The target is a HAD superfamily hydrolase (TIGR01509 family) from Chryseobacterium.

Target sequence: MSLKAVLFDMDGVIVDTEPLHRKAYFKTFDELEIAVSEDLYTSFTGASTKRVCETLIDKYSLTHTHEAIAGIKRSHFKNYFDNDEDFDLIPGVRELIKHYYENDIKLILASSATMITINMVFEKFGLEKYFSGKISGADLKESKPHPEVFLLAAEMAGESVKNCMVIEDSTNGILAAHRAEIFCAAYRSPHSKDQDYTLADIVVSDYEELELDKLTKYF

Starting binder sequence: SEREERAELRYRNRLKVYIGFSMFRMAVRKILGKVGDEEIKERILEEAMKFLNFLDEVREELKEIRDA

The two are predicted to dock like this:
């Protein structure tokens, strides 16, 4: 089998941290005593934390600095991360990670999350020992759908792109893998909405479908 | 510009750090693959991963240099 490395996305593939970010933001809004509508919250999608804080300061005439608001949000995120009983690994992913590791497949995490968040996830779920490398897209010049994160991940594994597979769940991540010319397995979760899987090489709803004996016809 | 050159150097150095950590992780695994005693192997792995996590924390603290 020519598959030598698997390049994992984190959010939507290993864990889903978006509910925790939402909880942290709304707890922060309550602490600041501001009423943030769903429409305003939705408008923050894709914006930096700094831009979100600037918008809140201007709109609500807050006396806080950007750093103070970001600190409040980060503290609430940490609390929910540590204590939310529903926050867990996506079903089957631990077994898949162990399966690849035990079969000498190199694993690289390639996530848009900050390295702080990546390390929190790895520590909470004991994943560090399985991975050969970790990349935060927040540290790169370009974000998905630019292929940079997956090209760097293949380089970290010391493998040509033809010997790698990306596991992704999102339109932009799938497009990034396609642009990197790396085989892409898309994970369709029960909670996914409005993702475009057209450019993925395979689409699965259960990680058992990505065990190595299922991949021999591609690698 | 000098500002753009410094930003590019910081970026290239960050990429080197990513590659360096990956090379170190793979070297540790290669060494542990030669250890026959599973209890000793597991203990070495635990300590190596603690050290790698510490290095990652140092790297995150140096992130301020990237965005200064």

All structures and effects on binding described here are computed, and should be read as plausible estimates from a model, not as measurements.

The first step puts lysine in place of Gly33, in helix 1 of the binder, and predicted affinity is essentially unchanged. Glycine has no consistent partner, whereas lysine forms a salt bridge with target Asp104. That charge pair alone appears to add little, and the starting design remains the reference, the best design so far on which each step builds.

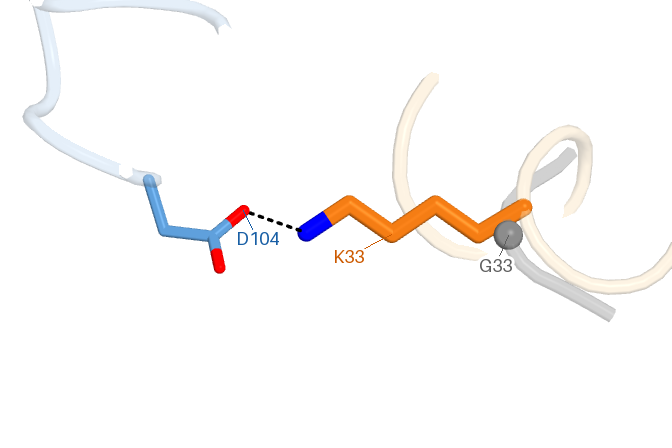
Lysine in place of Gly33 beside target Asp104, with the old side chain in gray, the new one in orange and the target residue in blue. Dashes in these pictures mark polar contacts in a single prediction; the text follows the consensus of the predictions, so the two can differ.

Step 2 combines lysine in place of Arg29 in helix 1 with tyrosine in place of Arg59 and histidine in place of Arg66 in helix 2. The calculation strongly disfavors the combination, and it is dropped. In the reference, Arg29 rests against target Tyr101 and hydrogen bonds to Ser132 and the backbone of Lys129 and Phe131. Arg59 pairs with target Asp139, while Arg66 has no regular partner. The variant cannot be placed reliably on the target, and the loss cannot be assigned to one edit.

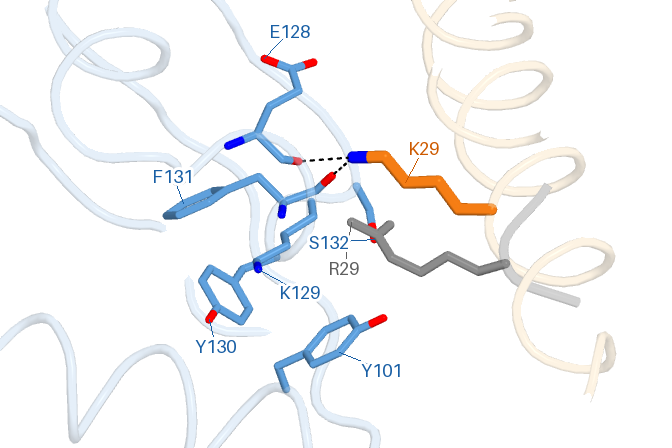
Lysine in place of Arg29, with target Tyr101 and the stretch from Glu128 to Ser132.

With tyrosine in place of Glu8 and asparagine in place of Arg66, step 3 has lower predicted affinity, so the reference stands. Glu8, early in helix 1, forms a salt bridge with target Lys141 that a neutral tyrosine cannot reproduce. This is a plausible cause, although the second edit and the variant's uncertain binding position leave it unproven.

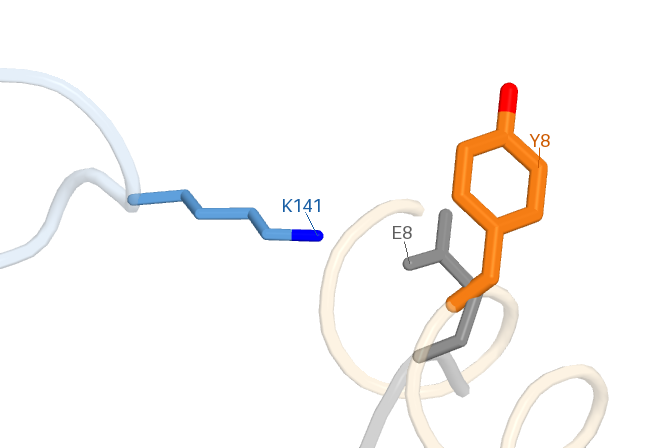
Tyrosine in place of Glu8, near target Lys141.

Step 4 pairs glutamine in place of Arg29 with lysine in place of Gly33. The modelled interaction gets much stronger, and this variant becomes the reference. Gln29 keeps the arginine's partners and adds a hydrogen bond to the backbone of target Tyr130; its amide can both donate and accept such bonds, which suits exposed backbone. Lys33 again pairs with target Asp104, but now also lies against Tyr101 and bonds to its backbone. Elsewhere, binder Leu15 and Met26 gain packing, while Tyr18 and Ser22 lose bonds to the target backbone. Comparison with step 1 shows that glutamine matters when Lys33 is present, perhaps because a shorter, neutral neighbor lets the lysine settle closer. Glutamine is not tested alone.

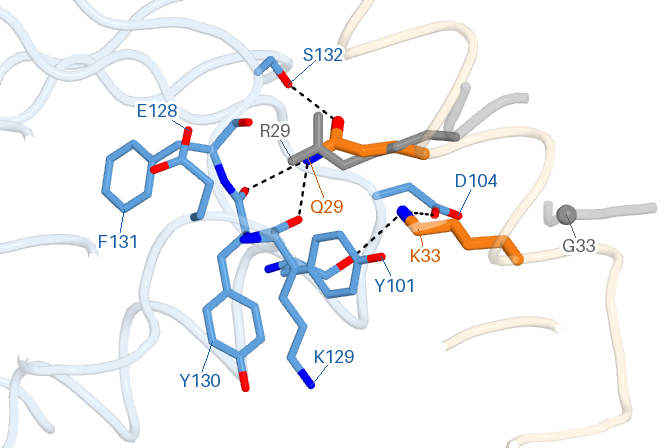
Glutamine in place of Arg29 and lysine in place of Gly33, with target Tyr101, Asp104 and Glu128 to Ser132.

Step 5 makes three edits in helix 1: tyrosine in place of Arg10, arginine in place of Leu15 and aspartate in place of Phe21. The result is a predicted gain, and all three are carried forward. Arg10 and Phe21 have no lasting contacts, whereas Tyr10 hydrogen bonds to the backbone of target Asp139 and Asp21 grazes target Gly133 and Lys134. Arg15 gives up the leucine's contact with target Leu140, keeps that with Leu152 and adds a salt bridge to Glu155. Its long chain and charged tip suit a hydrophobic patch beside an acid, though its share of the gain is unknown. The set is favored even though binder Tyr11 loses contact with target Glu148.

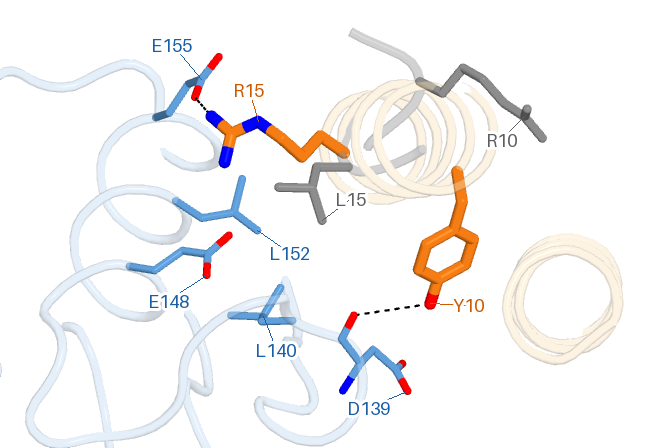
Arginine in place of Leu15 and tyrosine in place of Arg10, with target Asp139, Leu140, Glu148, Leu152 and Glu155.

Leucine in place of Arg43, in step 6, leaves predicted affinity about level and is not retained. Neither side chain engages the target from this helix 2 position, consistent with a site outside the interface.

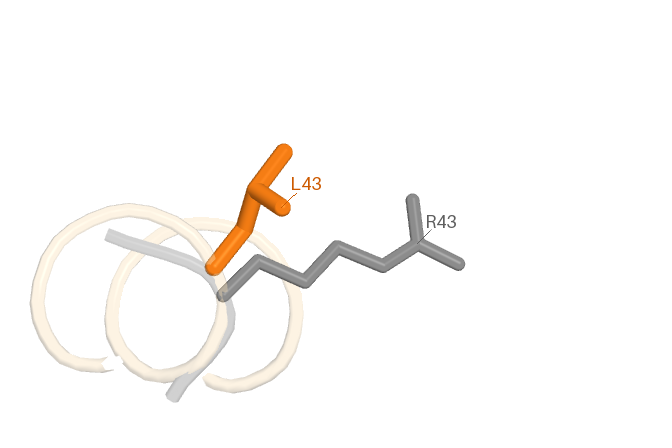
Leucine in place of Arg43, with no target residue near enough to show.

Step 7 introduces asparagine in place of Tyr18, in the middle of helix 1. Predicted affinity is higher, and the edit enters the reference. The tyrosine contacts target Met115, Lys134, Ile135, Leu152 and Met156, and hydrogen bonds to Asp139 and the Ser136 backbone. Asparagine keeps only the Met156 contact, while binder Arg59 comes to rest on target Met115. The contacts do not readily explain the gain; one possibility is that the large ring crowds this part of the surface.

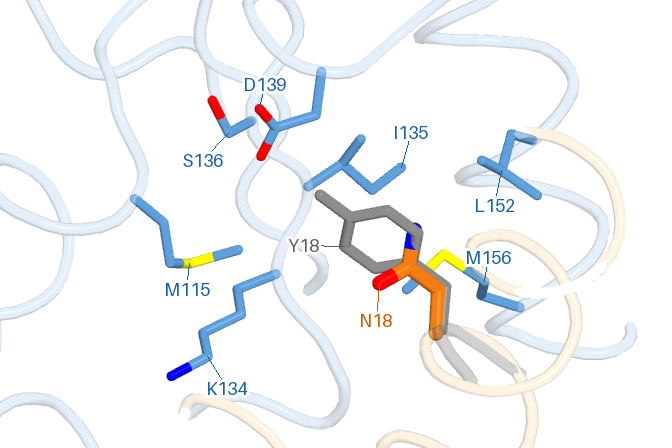
Asparagine in place of Tyr18, among target Met115, Lys134, Ile135, Ser136, Asp139, Leu152 and Met156.

In step 8, glutamate in place of Ala7 makes no appreciable difference to the modelled interaction, and alanine stays. Neither residue holds a contact with the target, so the added charge near the start of helix 1 has no evident partner there.

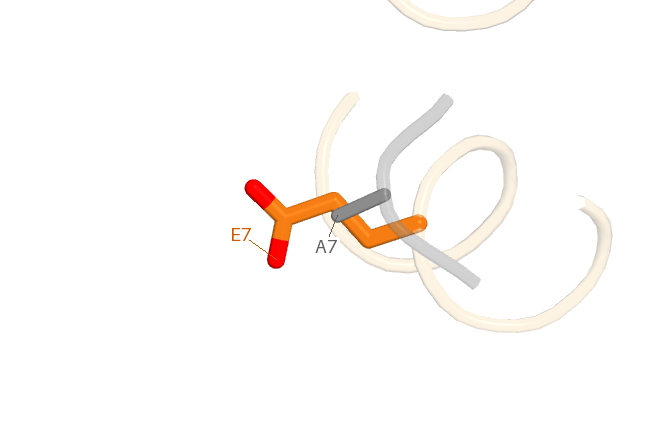
Glutamate in place of Ala7, with no target residue within drawing range.

Step 9 tests arginine in place of Asn18 together with valine in place of Leu52. A large predicted loss follows, and both are discarded. Arg18 reaches target Leu152 as well as Met156, and Val52, in helix 2, skims target Glu128 and Lys134 where leucine skims only Glu128. Binder Arg59 gains a salt bridge to target Asp139, while Arg14 loses its packing there. These contacts offer no clear cause. A preference for a small residue at position 18 would fit both this step and step 7, but the valine may also contribute.

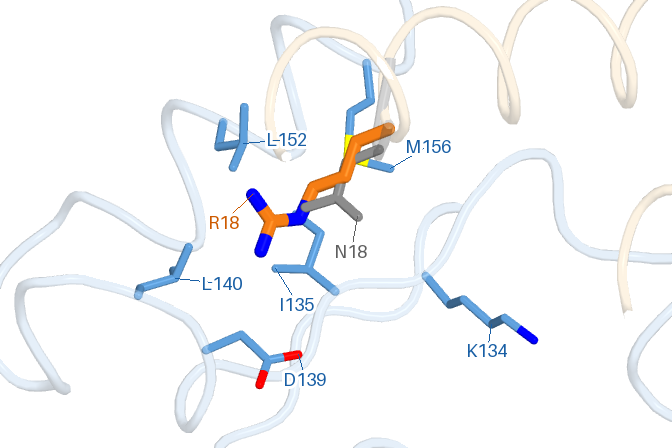
Arginine in place of Asn18, with target Lys134, Ile135, Asp139, Leu140, Leu152 and Met156.

Step 10 places tryptophan in place of Gln29 and tryptophan in place of Leu45. The modelled interaction gets much weaker, leaving the reference as it is. Gln29 normally bonds along target Lys129 to Ser132, and Leu45 leans on target Lys129 from helix 2. Two bulky rings probably fit poorly against this one short stretch, although the variant yields no dependable complex in which to check.

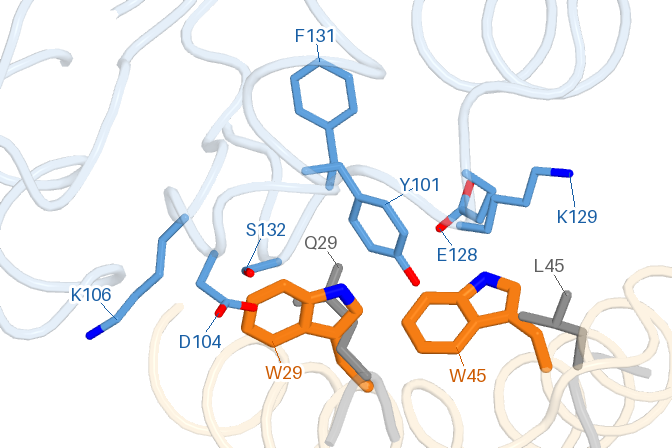
Tryptophan in place of both Gln29 and Leu45, with target residues including Tyr101, Lys129, Phe131 and Ser132.

Alanine in place of Arg25, the sole edit of step 11, is strongly disfavored by the calculation and is not kept. From helix 1, the arginine forms a salt bridge with target Glu128 and lies against Ser132. Alanine has neither the charge nor the reach, and the binder no longer finds a well-defined position. These contacts evidently outweigh any repulsion between the arginine and nearby target Lys134.

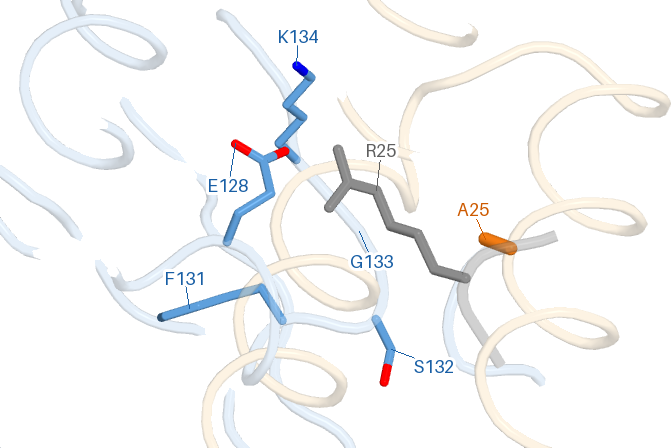
Alanine in place of Arg25, overlaid on the reference pose, with target Glu128 and Phe131 to Lys134.

Step 12 uses asparagine in place of Arg15 and glutamate in place of Arg25. Predicted affinity is far lower, and both arginines stay. The edits remove the positive partners of target Glu155 and Glu128, and Glu25 would face a like charge in the latter. A charge mismatch is a reasonable inference, but the variant's placement is too uncertain to show it.

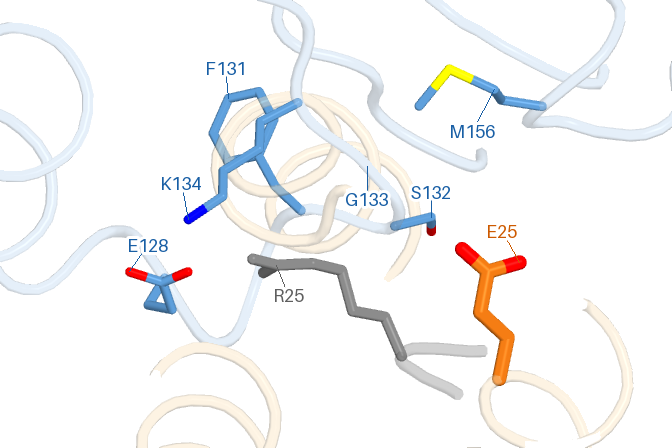
Glutamate in place of Arg25, overlaid on the reference pose, with target Glu128, Phe131 to Lys134 and Met156.

In step 13, tyrosine in place of Lys33 brings a large predicted loss and is rejected. The lysine ties target Asp104 to Tyr101 through its salt bridge, packing and backbone hydrogen bond. Tyrosine is uncharged and more rigid, and no reliable binding arrangement emerges with it. Since glycine is about as good as lysine in step 1, the ring's bulk may matter as well as the lost contacts.

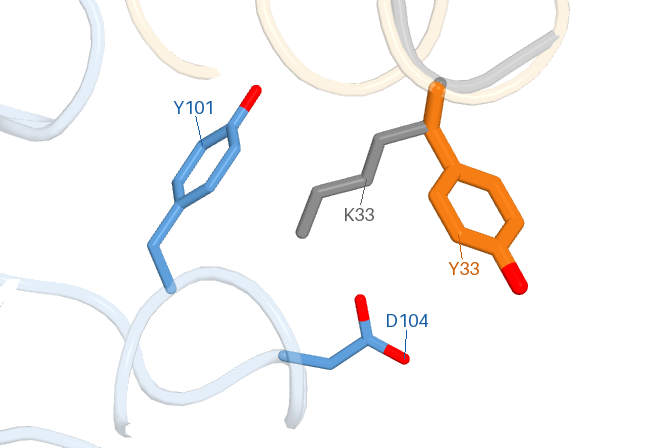
Tyrosine in place of Lys33, overlaid on the reference pose, with target Tyr101 and Asp104.

Step 14 puts isoleucine in place of Arg14, in helix 1. The modelled interaction gets stronger, making this the new reference. Arginine presses against target Asp139 without a steady salt bridge, and isoleucine only brushes the same residue. No new contact accounts for the improvement, though a shorter, less flexible side chain may be easier to accommodate.

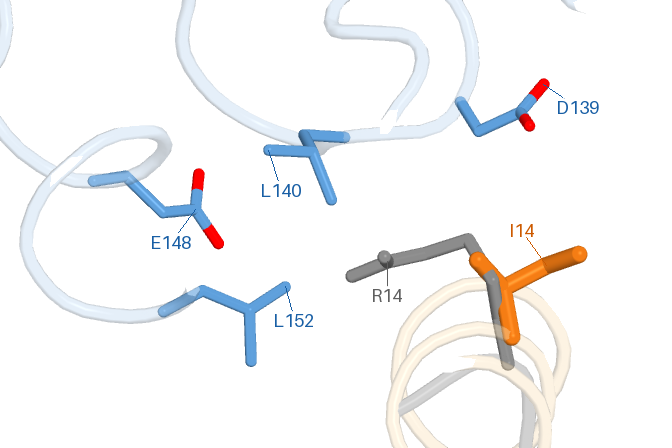
Isoleucine in place of Arg14, with target Asp139, Leu140, Glu148 and Leu152.

Step 15 combines asparagine in place of Tyr10, tyrosine in place of Asp21 and asparagine in place of Arg25. The set is heavily disfavored by the calculation and goes no further. Position 10 loses its hold on target Asp139, while Tyr21 gains hydrogen bonds to target Glu128 and Lys134. Asn25 bonds to the backbone of target Phe131 and Ser132 but lacks the salt bridge to Glu128. Binder Gln29, Leu45 and Met49 also lose packing. The new hydrogen bonds apparently fail to compensate, in keeping with the importance of Arg25 in step 11.

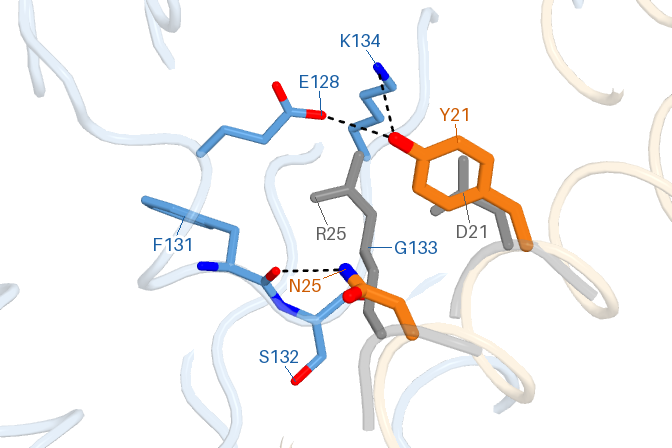
Asparagine in place of Arg25 and tyrosine in place of Asp21, with target Glu128 and Phe131 to Lys134.

With valine in place of Ile19, tyrosine in place of Arg25 and glycine in place of Leu52, step 16 has much lower predicted affinity, and the reference is unchanged. The edits shorten a side chain that rests on target Leu152, remove the salt bridge to target Glu128 and put a poor helix former into helix 2. Any of these could contribute, and the model gives no trustworthy arrangement for the variant.

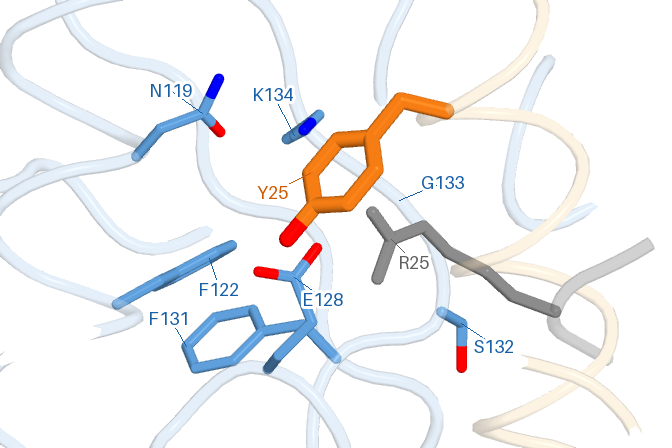
Tyrosine in place of Arg25, overlaid on the reference pose, with target Asn119, Phe122, Glu128 and Phe131 to Lys134.

Step 17 tests phenylalanine in place of Leu52, which gives neither a clear predicted gain nor a loss and is not adopted. The ring meets target Glu128 more fully than leucine does, but binder Arg25 loses its hydrogen bond to that residue's backbone. The two changes may offset each other.

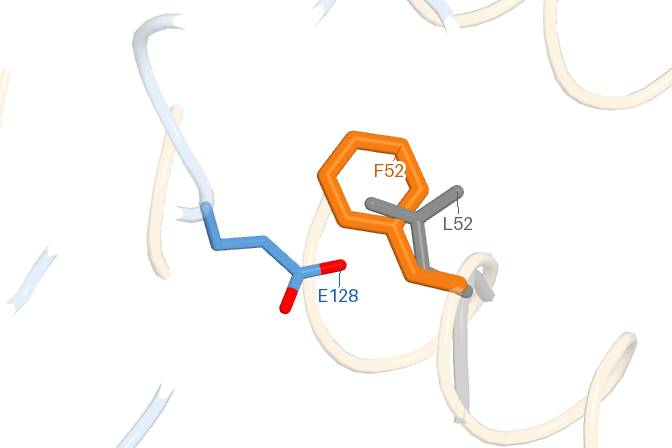
Phenylalanine in place of Leu52, beside target Glu128.

The best design of the series is the reference from step 14, with far higher predicted affinity than the start. It differs from the start in carrying Tyr10, Ile14, Arg15, Asn18, Asp21, Gln29 and Lys33.

Final binder sequence: SEREERAELYYRNIRKVNIGDSMFRMAVQKILKKVGDEEIKERILEEAMKFLNFLDEVREELKEIRDA

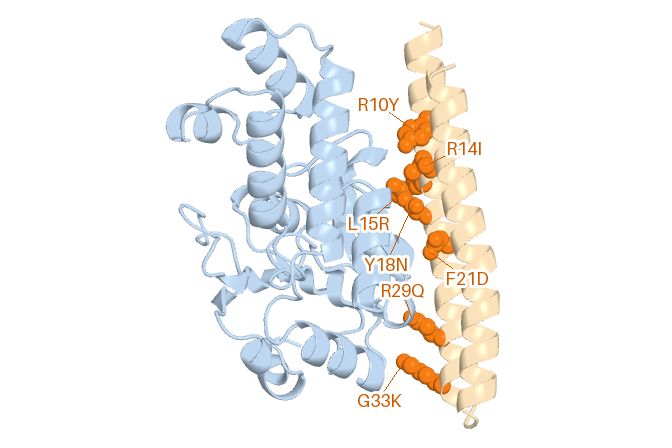
The whole final complex, with the target in pale blue, the binder in pale orange and the side chains that differ from the start as orange spheres.

The predictions favor a binder that lays helix 1 along the target with charged and polar side chains matched to their partners. The best-supported choices are arginine at 25 for target Glu128, glutamine at 29 for the target's Lys129 to Ser132 stretch and, alongside that glutamine, lysine at 33 for target Tyr101 and Asp104. Earlier in the helix, asparagine is preferred to tyrosine at 18, beside target Met156, and isoleucine to arginine at 14, beside target Asp139. Evidence from combined edits also supports an acid at 8 for target Lys141, tyrosine at 10 for Asp139 and arginine at 15 for Leu152 and Glu155.

Other modelled contacts are not tested individually. Binder Tyr11, Ile19, Ser22 and Met26 fill out the helix 1 face. In helix 2, Leu45, Met49 and Arg59 supply packing, while Asp56 and Lys63 pair with target Lys134 and Asp139, respectively.

The predictions argue against replacing Arg25 or placing tyrosine at 33 and, less directly, against bulky side chains at 18, 29 and 45. Edits away from the interface, at 7 and 43, bring no computed benefit, and additional contacts do not by themselves raise predicted affinity.